A nanobody against a Lentisphaera protein, replacement by replacement

Our target was a copper amine oxidase-like N-terminal domain-containing protein from Lentisphaera, possibly a single domain of it: MRKNILIFALLSALSFSCINTPANLKNEEGQYVARNGKVIVHLDKQATDLFYPSLKYLADDLGAQITYSSKTKLAMQGKLDKGYEVSIELEQKLKSVCEVRVYSSRHKKPNDILSNQVISELLPLLQ

Our starting binder was this nanobody: DVQLQASGGGSVQAGGSLRLSCVASQNVFTNGLVGWYRQVPGSQRERVALIRADGTDYAGSVEGRFTISRDNAKNSIYLQMNNLKPEDSAVYYCRALKGRDYWGQGTQVTVSS

Structure prediction before any mutation:
Amino acid sequence: MRKNILIFALLSALSFSCINTPANLKNEEGQYVARNGKVIVHLDKQATDLFYPSLKYLADDLGAQITYSSKTKLAMQGKLDKGYEVSIELEQKLKSVCEVRVYSSRHKKPNDILSNQVISELLPLLQ
Amino acid sequence: DVQLQASGGGSVQAGGSLRLSCVASQNVFTNGLVGWYRQVPGSQRERVALIRADGTDYAGSVEGRFTISRDNAKNSIYLQMNNLKPEDSAVYYCRALKGRDYWGQGTQVTVSS
Repeated sequence: MRKNILIFALLSALSFSCINTPANLKNEEGQYVARNGKVIVHLDKQATDLFYPSLKYLADDLGAQITYSSKTKLAMQGKLDKGYEVSIELEQKLKSVCEVRVYSSRHKKPNDILSNQVISELLPLLQ
Repeated sequence: DVQLQASGGGSVQAGGSLRLSCVASQNVFTNGLVGWYRQVPGSQRERVALIRADGTDYAGSVEGRFTISRDNAKNSIYLQMNNLKPEDSAVYYCRALKGRDYWGQGTQVTVSS
């Protein structure tokens, strides 16, 4: 059994004690808000079904150069101009609950603005 | 349902200019991903010019020649296309991604050498 500590280095361990990673709260306008460059959303979906739509969004709509993708790990990363990077991870937490994790940075520093943009554009495509 | 109506395409000589317009039946251009894509038959649609939360995003092939703008009072976006080249010939589609994914019907741009 591996412990899951959400770290940018793509190191992860799964914990099945419960869904302990809270989804990010919505602001007063009903929009998800990133913290420390990260936004986490739970969807009533299968993570394997969300992989290619997420990858297509990252490449085609965001215009990122894909630097990593793995169907087995359900993870992807892309780079944009001016030092921006985005990663998306998908994890099946429960039979019906997929966790979508978006992290963005600029010059290796967390970037909430880009993560908010990504989640707002991505979620309509995953539903 | 929301309708996006694209217009302003046509035929022009290389070096010429065109201005595309896209009108929405409801207010869908104020937030989210909005802008223009293009498609040559047999190819994937490609990003041309988008308005995002942090500003405008242009494909490298059109940067400096094309300008996207938005008029929220008219529920409209525009694409000013200057110094047109034959490789700019395509069907141009407007898009609004706000809660749902809305696309216009397309307007043909043809640039002859």

Residues are numbered sequentially along each chain, not by an antibody scheme. Every structure and outcome here was computed, so experiments might tell a different story.

The site was largely helical, with the target's acidic Asp61 and Glu121 beside the nonpolar Leu62, Pro124 and Leu125. The binder's Tyr37 hydrogen-bonded to Asp61, and its Arg95 formed a salt bridge with the same residue. Its three binding loops, CDR1, CDR2 and CDR3, all reached the site. Each design was compared with the baseline, the best sequence up to that point.

Grafting the replacement of leucine 33 to valine onto the baseline greatly loosened its predicted grip. In CDR1, Leu33 had rested against the target's Glu121, whereas the valine design had no reliable placement. The shorter, branched side chain may have fitted that surface poorly.

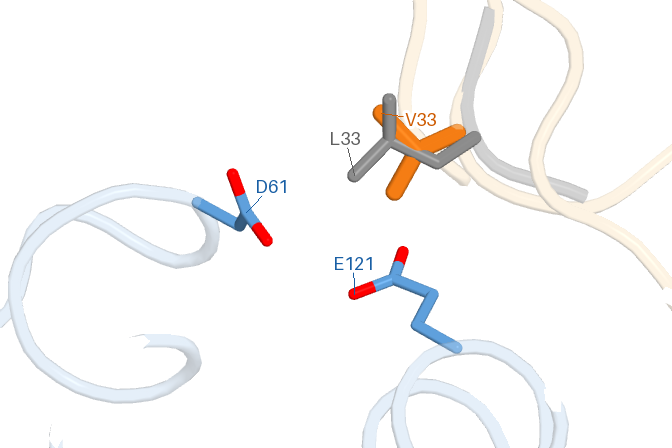
Leucine 33 to valine near the target's Asp61 and Glu121, with the old side chain gray, the new one orange and target residues blue. Dashes in these pictures mark polar contacts in a single prediction; only those that persist from model to model count as bonds in the text.

Arginine 52 to alanine, in CDR2, was expected to lower affinity sharply. The arginine had hydrogen-bonded to the backbone of the target's Asp61, lain against Leu62 and Gln117, and paired with Glu121. A methyl group could hardly cover that ground, and no convincing complex emerged.

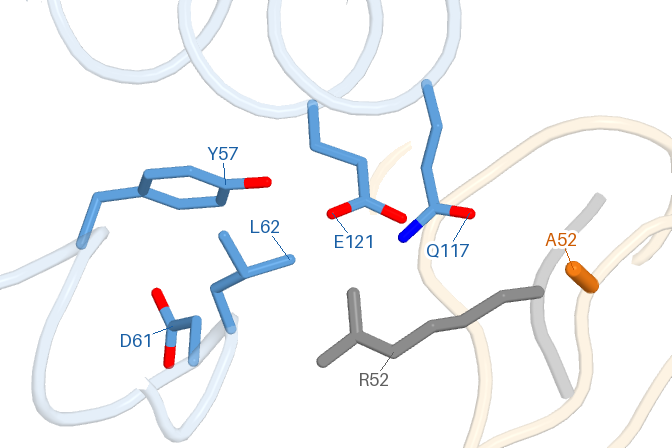
Arginine 52 to alanine, laid onto the earlier pose, with the target's Asp61, Leu62, Gln117 and Glu121.

According to the structural model, leucine 97 to methionine greatly decreased binding. This CDR3 leucine had nestled against the target's Glu121, Pro124 and Leu125, and with methionine the docking became uncertain. Both are hydrophobic, so leucine's branched shape probably mattered.

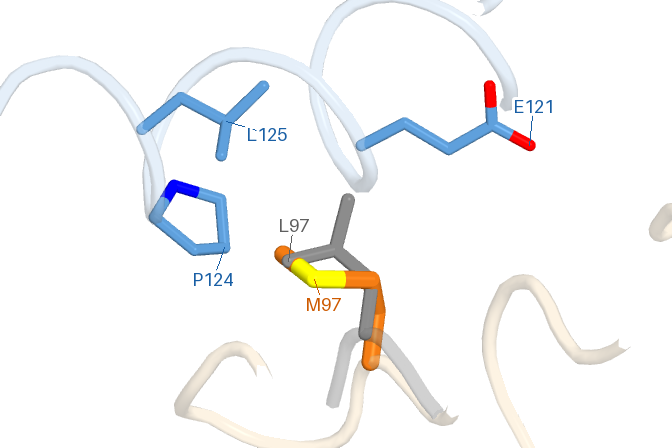
Leucine 97 to methionine, laid onto the earlier pose, with the target's Glu121, Pro124 and Leu125.

The predicted effect of leucine 33 to asparagine, together with glycine 55 to isoleucine, was strongly negative. Leu33 had touched the target's Glu121, while Gly55 in CDR2 had no lasting contact. The new design found no dependable position, and we could not assign that to either replacement alone.

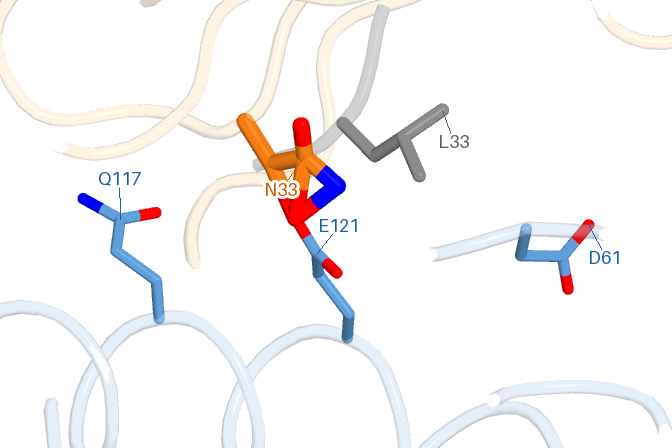
Leucine 33 to asparagine near the target's Asp61, Gln117 and Glu121.

Putting leucine 33 to arginine into the baseline weakened its modelled hold severely. A positive charge might seem to suit the target's Glu121, which the leucine had touched, but no trustworthy arrangement appeared. Arginine was perhaps too long for the space.

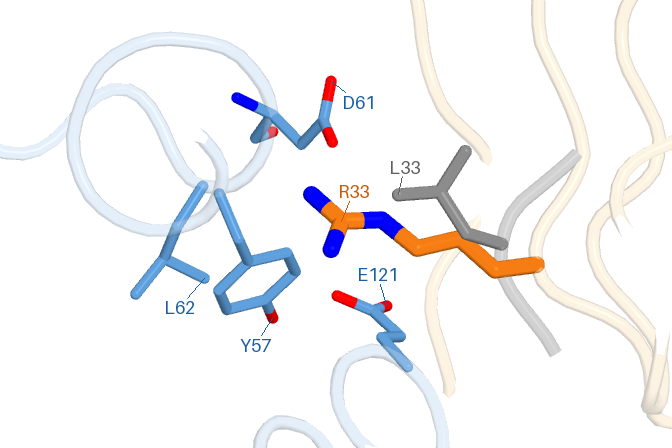
Leucine 33 to arginine, laid onto the earlier pose, with the target's Tyr57, Asp61, Leu62 and Glu121.

Threonine 30 to serine, in CDR1, was expected to leave affinity about intact. Neither side chain engaged the target steadily, so the lost methyl group apparently cost little.

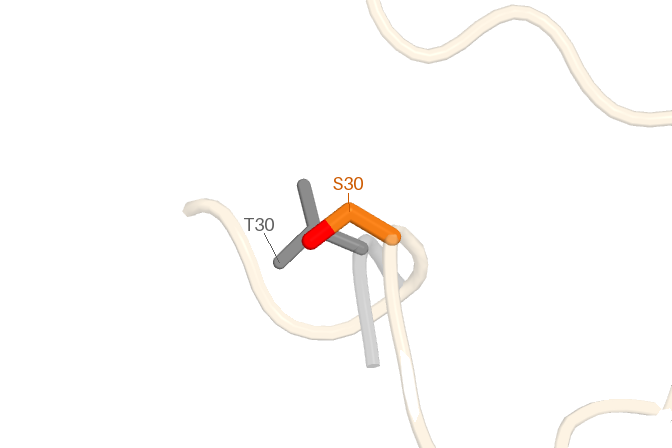
Threonine 30 to serine, with no target residue close enough to draw.

In the model, leucine 33 to asparagine with aspartate 101 to histidine increased binding. Asn33 stayed against the target's Glu121 and added a hydrogen bond to the backbone of Asp61. In CDR3, Asp101 had touched only the target's Leu125; His101 kept that contact and also leaned on and hydrogen-bonded to Asp61. Removing a negative charge near this acidic patch plausibly helped, though the replacements shared the credit.

The pose also shifted. The binder's Tyr37 moved its hydrogen bond from the target's Asp61 to the backbone of Asp60, and its Leu97 reached the target's Tyr57. Its Arg52 lost the bonds to Asp61 and Glu121, and its Asp57 approached the target's like-charged Asp81. Both replacements entered the baseline.

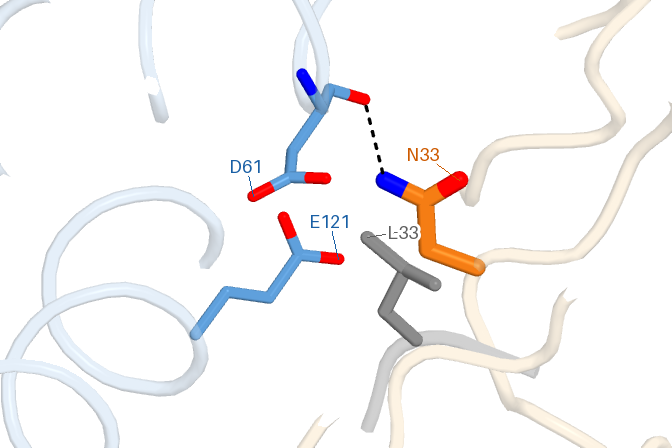
Leucine 33 to asparagine near the target's Asp61 and Glu121.

The computed effect of alanine 53 to tyrosine with glycine 99 to tryptophan was strongly negative. The binder's Ala53 had grazed the target's Gln117, and its Gly99 had brushed Pro124 and Leu125. With both rings present the complex could not be placed reliably, suggesting crowding at one or both positions.

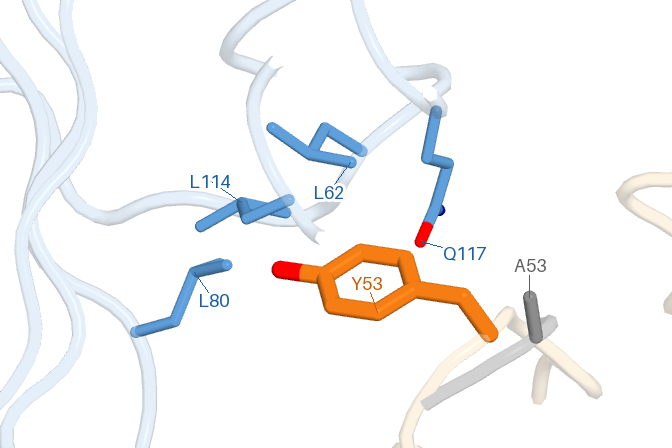
Alanine 53 to tyrosine, laid onto the earlier pose, with the target's Leu62, Leu80, Leu114 and Gln117.

Grafting aspartate 54 to isoleucine onto the baseline greatly improved its predicted grip. This CDR2 aspartate had only skimmed the target's Leu80 and Gln117. Isoleucine settled against Tyr84 and Leu114, its backbone hydrogen-bonded to Gln117, and the binder's Arg52 gained a salt bridge to the target's Asp81. A carboxylate was probably ill suited to a greasy patch near another acid. We carried Ile54 forward.

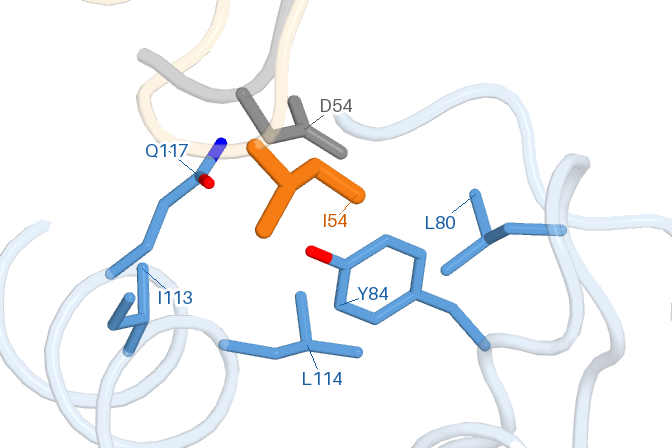
Aspartate 54 to isoleucine among the target's Leu80, Tyr84, Ile113, Leu114 and Gln117.

Glycine 55 to isoleucine, now by itself, was expected to lower affinity sharply. Unlike glycine, it touched the target, at Leu80 and Tyr84, but the binder's Arg52 salt bridge and Ile54 backbone bond disappeared. The loop may have needed glycine's flexibility. This replacement might also have accounted for the earlier setback with Asn33.

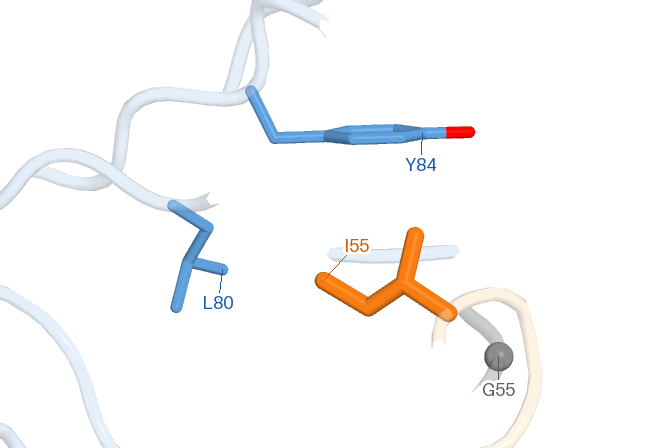
Glycine 55 to isoleucine beside the target's Leu80 and Tyr84.

According to the model, asparagine 33 to tryptophan with glycine 99 to arginine greatly decreased binding. In this baseline Asn33 hydrogen-bonded to both the target's Glu121 and the Asp61 backbone, while Gly99 lay lightly against Pro124 and Leu125. No credible complex remained, and either bulky newcomer could have been responsible.

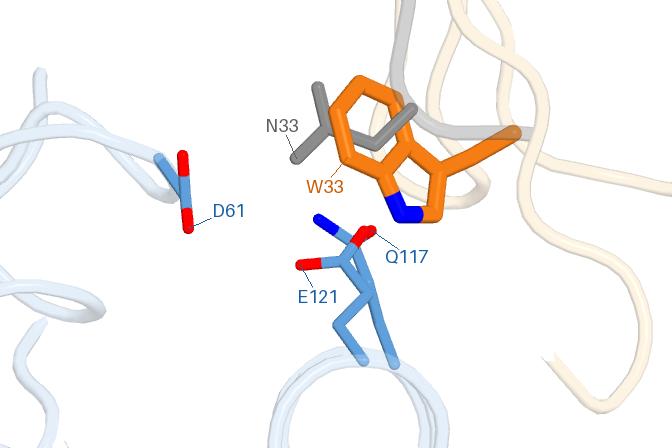
Asparagine 33 to tryptophan near the target's Asp61, Gln117 and Glu121.

The predicted effect of leucine 97 to lysine was strongly negative. Leucine had sat among the target's Tyr57, Asp61, Glu121 and Leu125, and lysine left the docking unresolved despite those acids. As with methionine, a flexible, unbranched chain seemed a poor substitute.

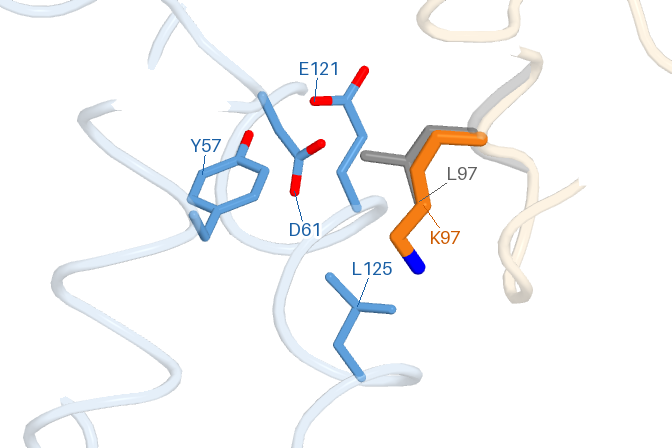
Leucine 97 to lysine, laid onto the earlier pose, with the target's Tyr57, Asp61, Glu121 and Leu125.

Adding lysine 98 to arginine to the baseline left its modelled grip essentially unchanged. This CDR3 position kept its charge and had no persistent target contact either way.

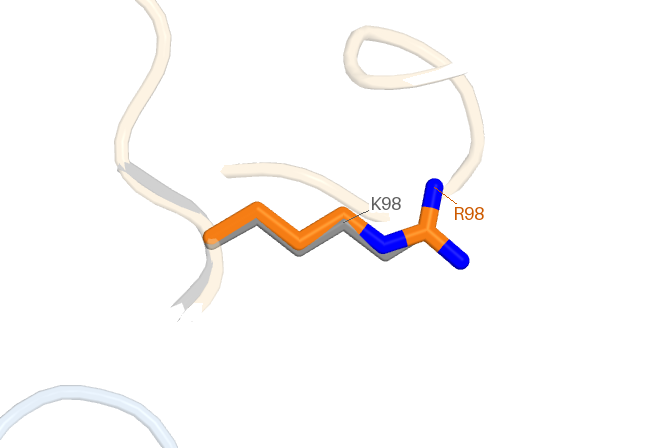
Lysine 98 to arginine, with no target residue close enough to draw.

Isoleucine 54 to alanine was expected to leave affinity roughly intact. Alanine still touched the target's Tyr84 but gave up Leu114 and the backbone bond to Gln117, and the binder's Arg52 lost its salt bridge. So the earlier gain had probably come more from removing aspartate than from isoleucine's bulk.

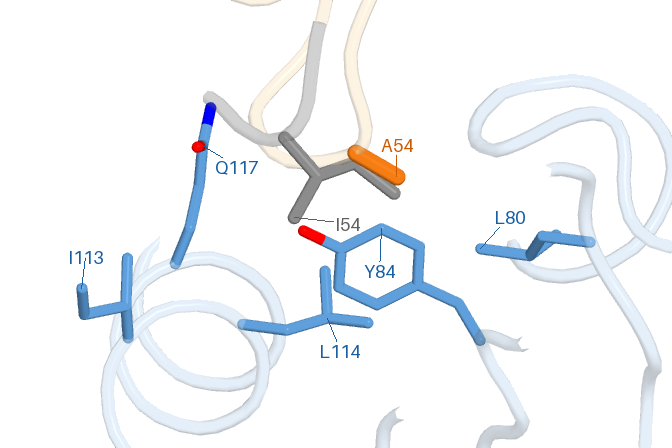
Isoleucine 54 to alanine among the target's Leu80, Tyr84, Leu114 and Gln117.

In the structural model, glycine 99 to valine greatly decreased binding. Valine grazed the target's Pro124 but no longer Leu125. Elsewhere, the binder's Asn33 lost its bond to the target's Asp61 backbone, its Leu97 left Tyr57, and its Arg52 parted from Asp81. A side chain here apparently disturbed the seating of the whole interface.

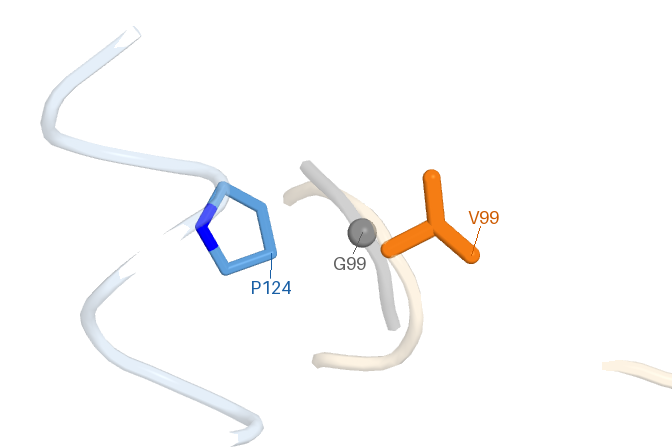
Glycine 99 to valine beside the target's Pro124.

The computed effect of isoleucine 54 to glutamine was about neutral. Glutamine kept the contacts with the target's Tyr84 and Leu114, added Leu80 and hydrogen-bonded to Gln117, while the binder's Arg52 salt bridge and Ala53 backbone bond to Gln117 were lost. Even a polar residue seemed acceptable here when uncharged.

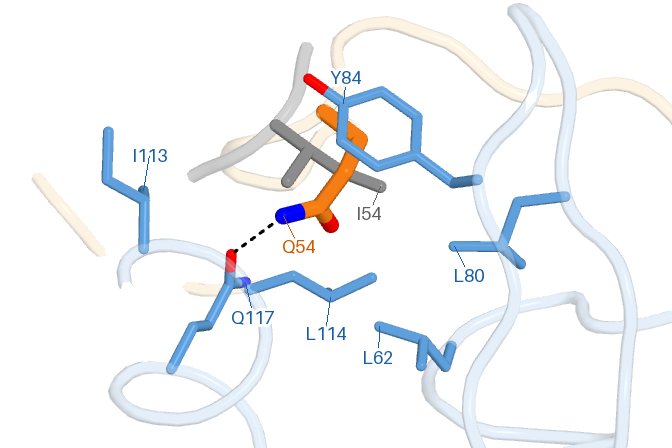
Isoleucine 54 to glutamine among the target's Leu80, Tyr84, Leu114 and Gln117.

Grafting asparagine 33 to tyrosine onto the baseline loosened its predicted grip severely. Asparagine's small amide had bridged the target's Asp61 and Glu121, whereas tyrosine yielded no reliable complex. Like arginine and tryptophan, it may have been too large.

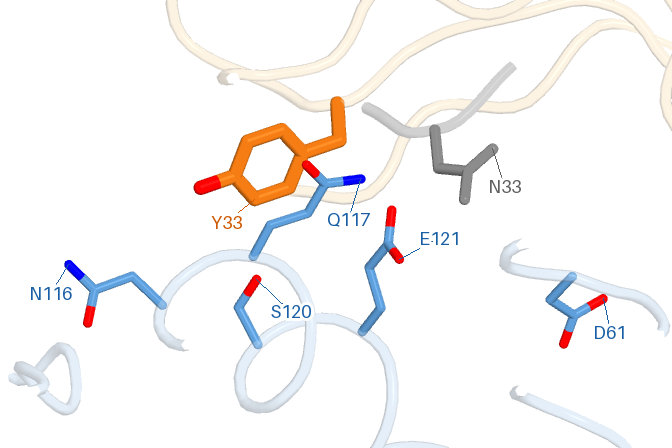
Asparagine 33 to tyrosine near the target's Asp61, Gln117 and Glu121.

Asparagine 33 to leucine, restoring the original residue, was expected to lower affinity. Leucine lay against the target's Asp61, Leu62 and Glu121 but could not reproduce asparagine's hydrogen bonds. The binder's Arg52 gained contact with the target's Leu80, and its Ile54 lost the bond to Gln117. With His101 held constant, this showed a predicted benefit from asparagine itself, plausibly because a similar size came with hydrogen bonding.

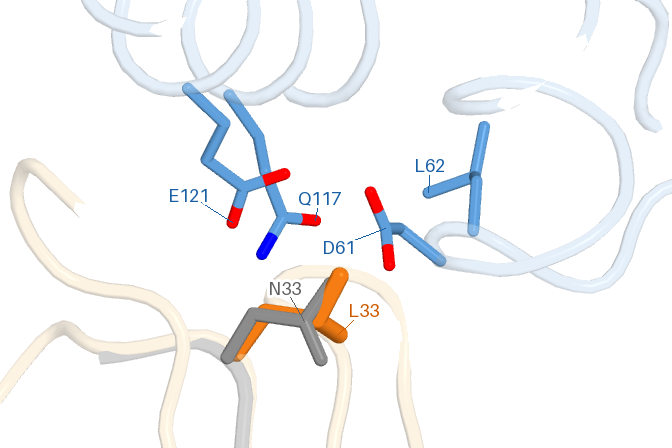
Asparagine 33 to leucine near the target's Asp61, Leu62, Gln117 and Glu121.

According to the model, arginine 52 to leucine increased binding. Arginine had touched the target's Leu62, hydrogen-bonded to its backbone and paired with Asp81; leucine kept only the nonpolar contact. The binder's Ile54 also lost its bond to Gln117, and its Glu63 approached the like-charged Asp81, so the contacts did not readily explain the gain. Perhaps leucine covered Leu62 without the cost of burying a charge, which alanine, tried in the earlier pose, had been too small to do. Leu52 joined the baseline.

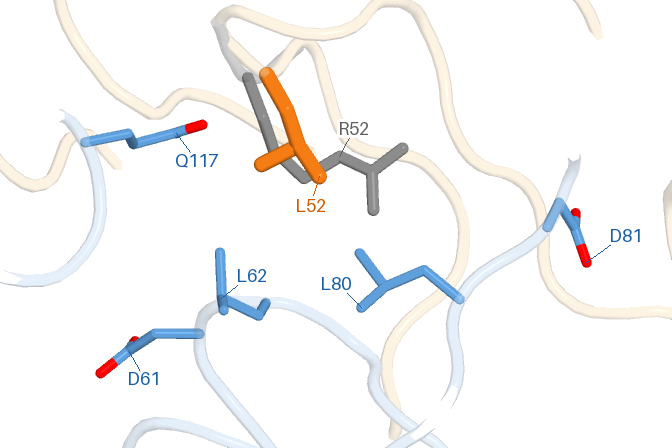
Arginine 52 to leucine near the target's Asp61, Leu62, Leu80, Asp81 and Gln117.

That was the best design overall, carrying Asn33, Leu52, Ile54 and His101. It had a confidently modelled interface and was predicted to bind far better than the start: DVQLQASGGGSVQAGGSLRLSCVASQNVFTNGNVGWYRQVPGSQRERVALILAIGTDYAGSVEGRFTISRDNAKNSIYLQMNNLKPEDSAVYYCRALKGRHYWGQGTQVTVSS

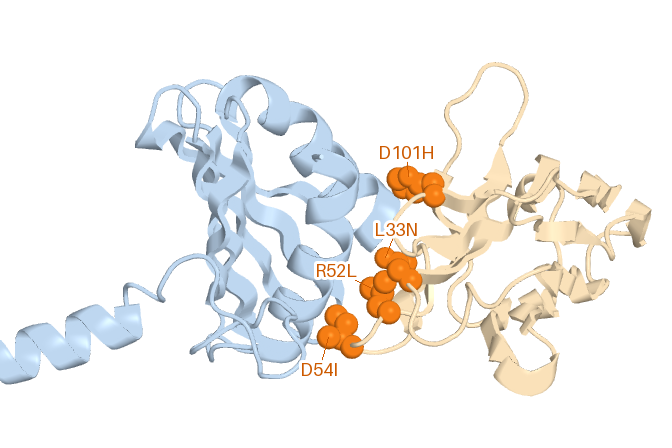
The final complex, with the target pale blue, the binder pale orange and side chains differing from the start as orange spheres.

So what did this target want? Around its Asp61 and Glu121, the predictions favored compact hydrogen bonding from the binder's Asn33, accompanied by His101 and the Arg95 salt bridge, with Tyr37 reaching the Asp60 backbone. His101 was never tested alone, and Arg95 and Tyr37 were never varied. They favored leucine at binder position 97, against the target's Tyr57 and Leu125, and leucine at 52, beside the binder's Leu50 on the target's Leu62. At binder position 54, facing the target's Tyr84 and Leu114, an uncharged side chain seemed to matter more than its size.

The predictions argued against valine or large residues at binder position 33, alanine at 52 in the starting pose, aspartate at 54, methionine or lysine at 97, and replacing the glycines at 55 and 99. Conservative changes at 30 and 98 made little difference. The binder's Asp57 and Glu63 remained close to the target's Asp81, and whether relieving that likely repulsion would help was left untested.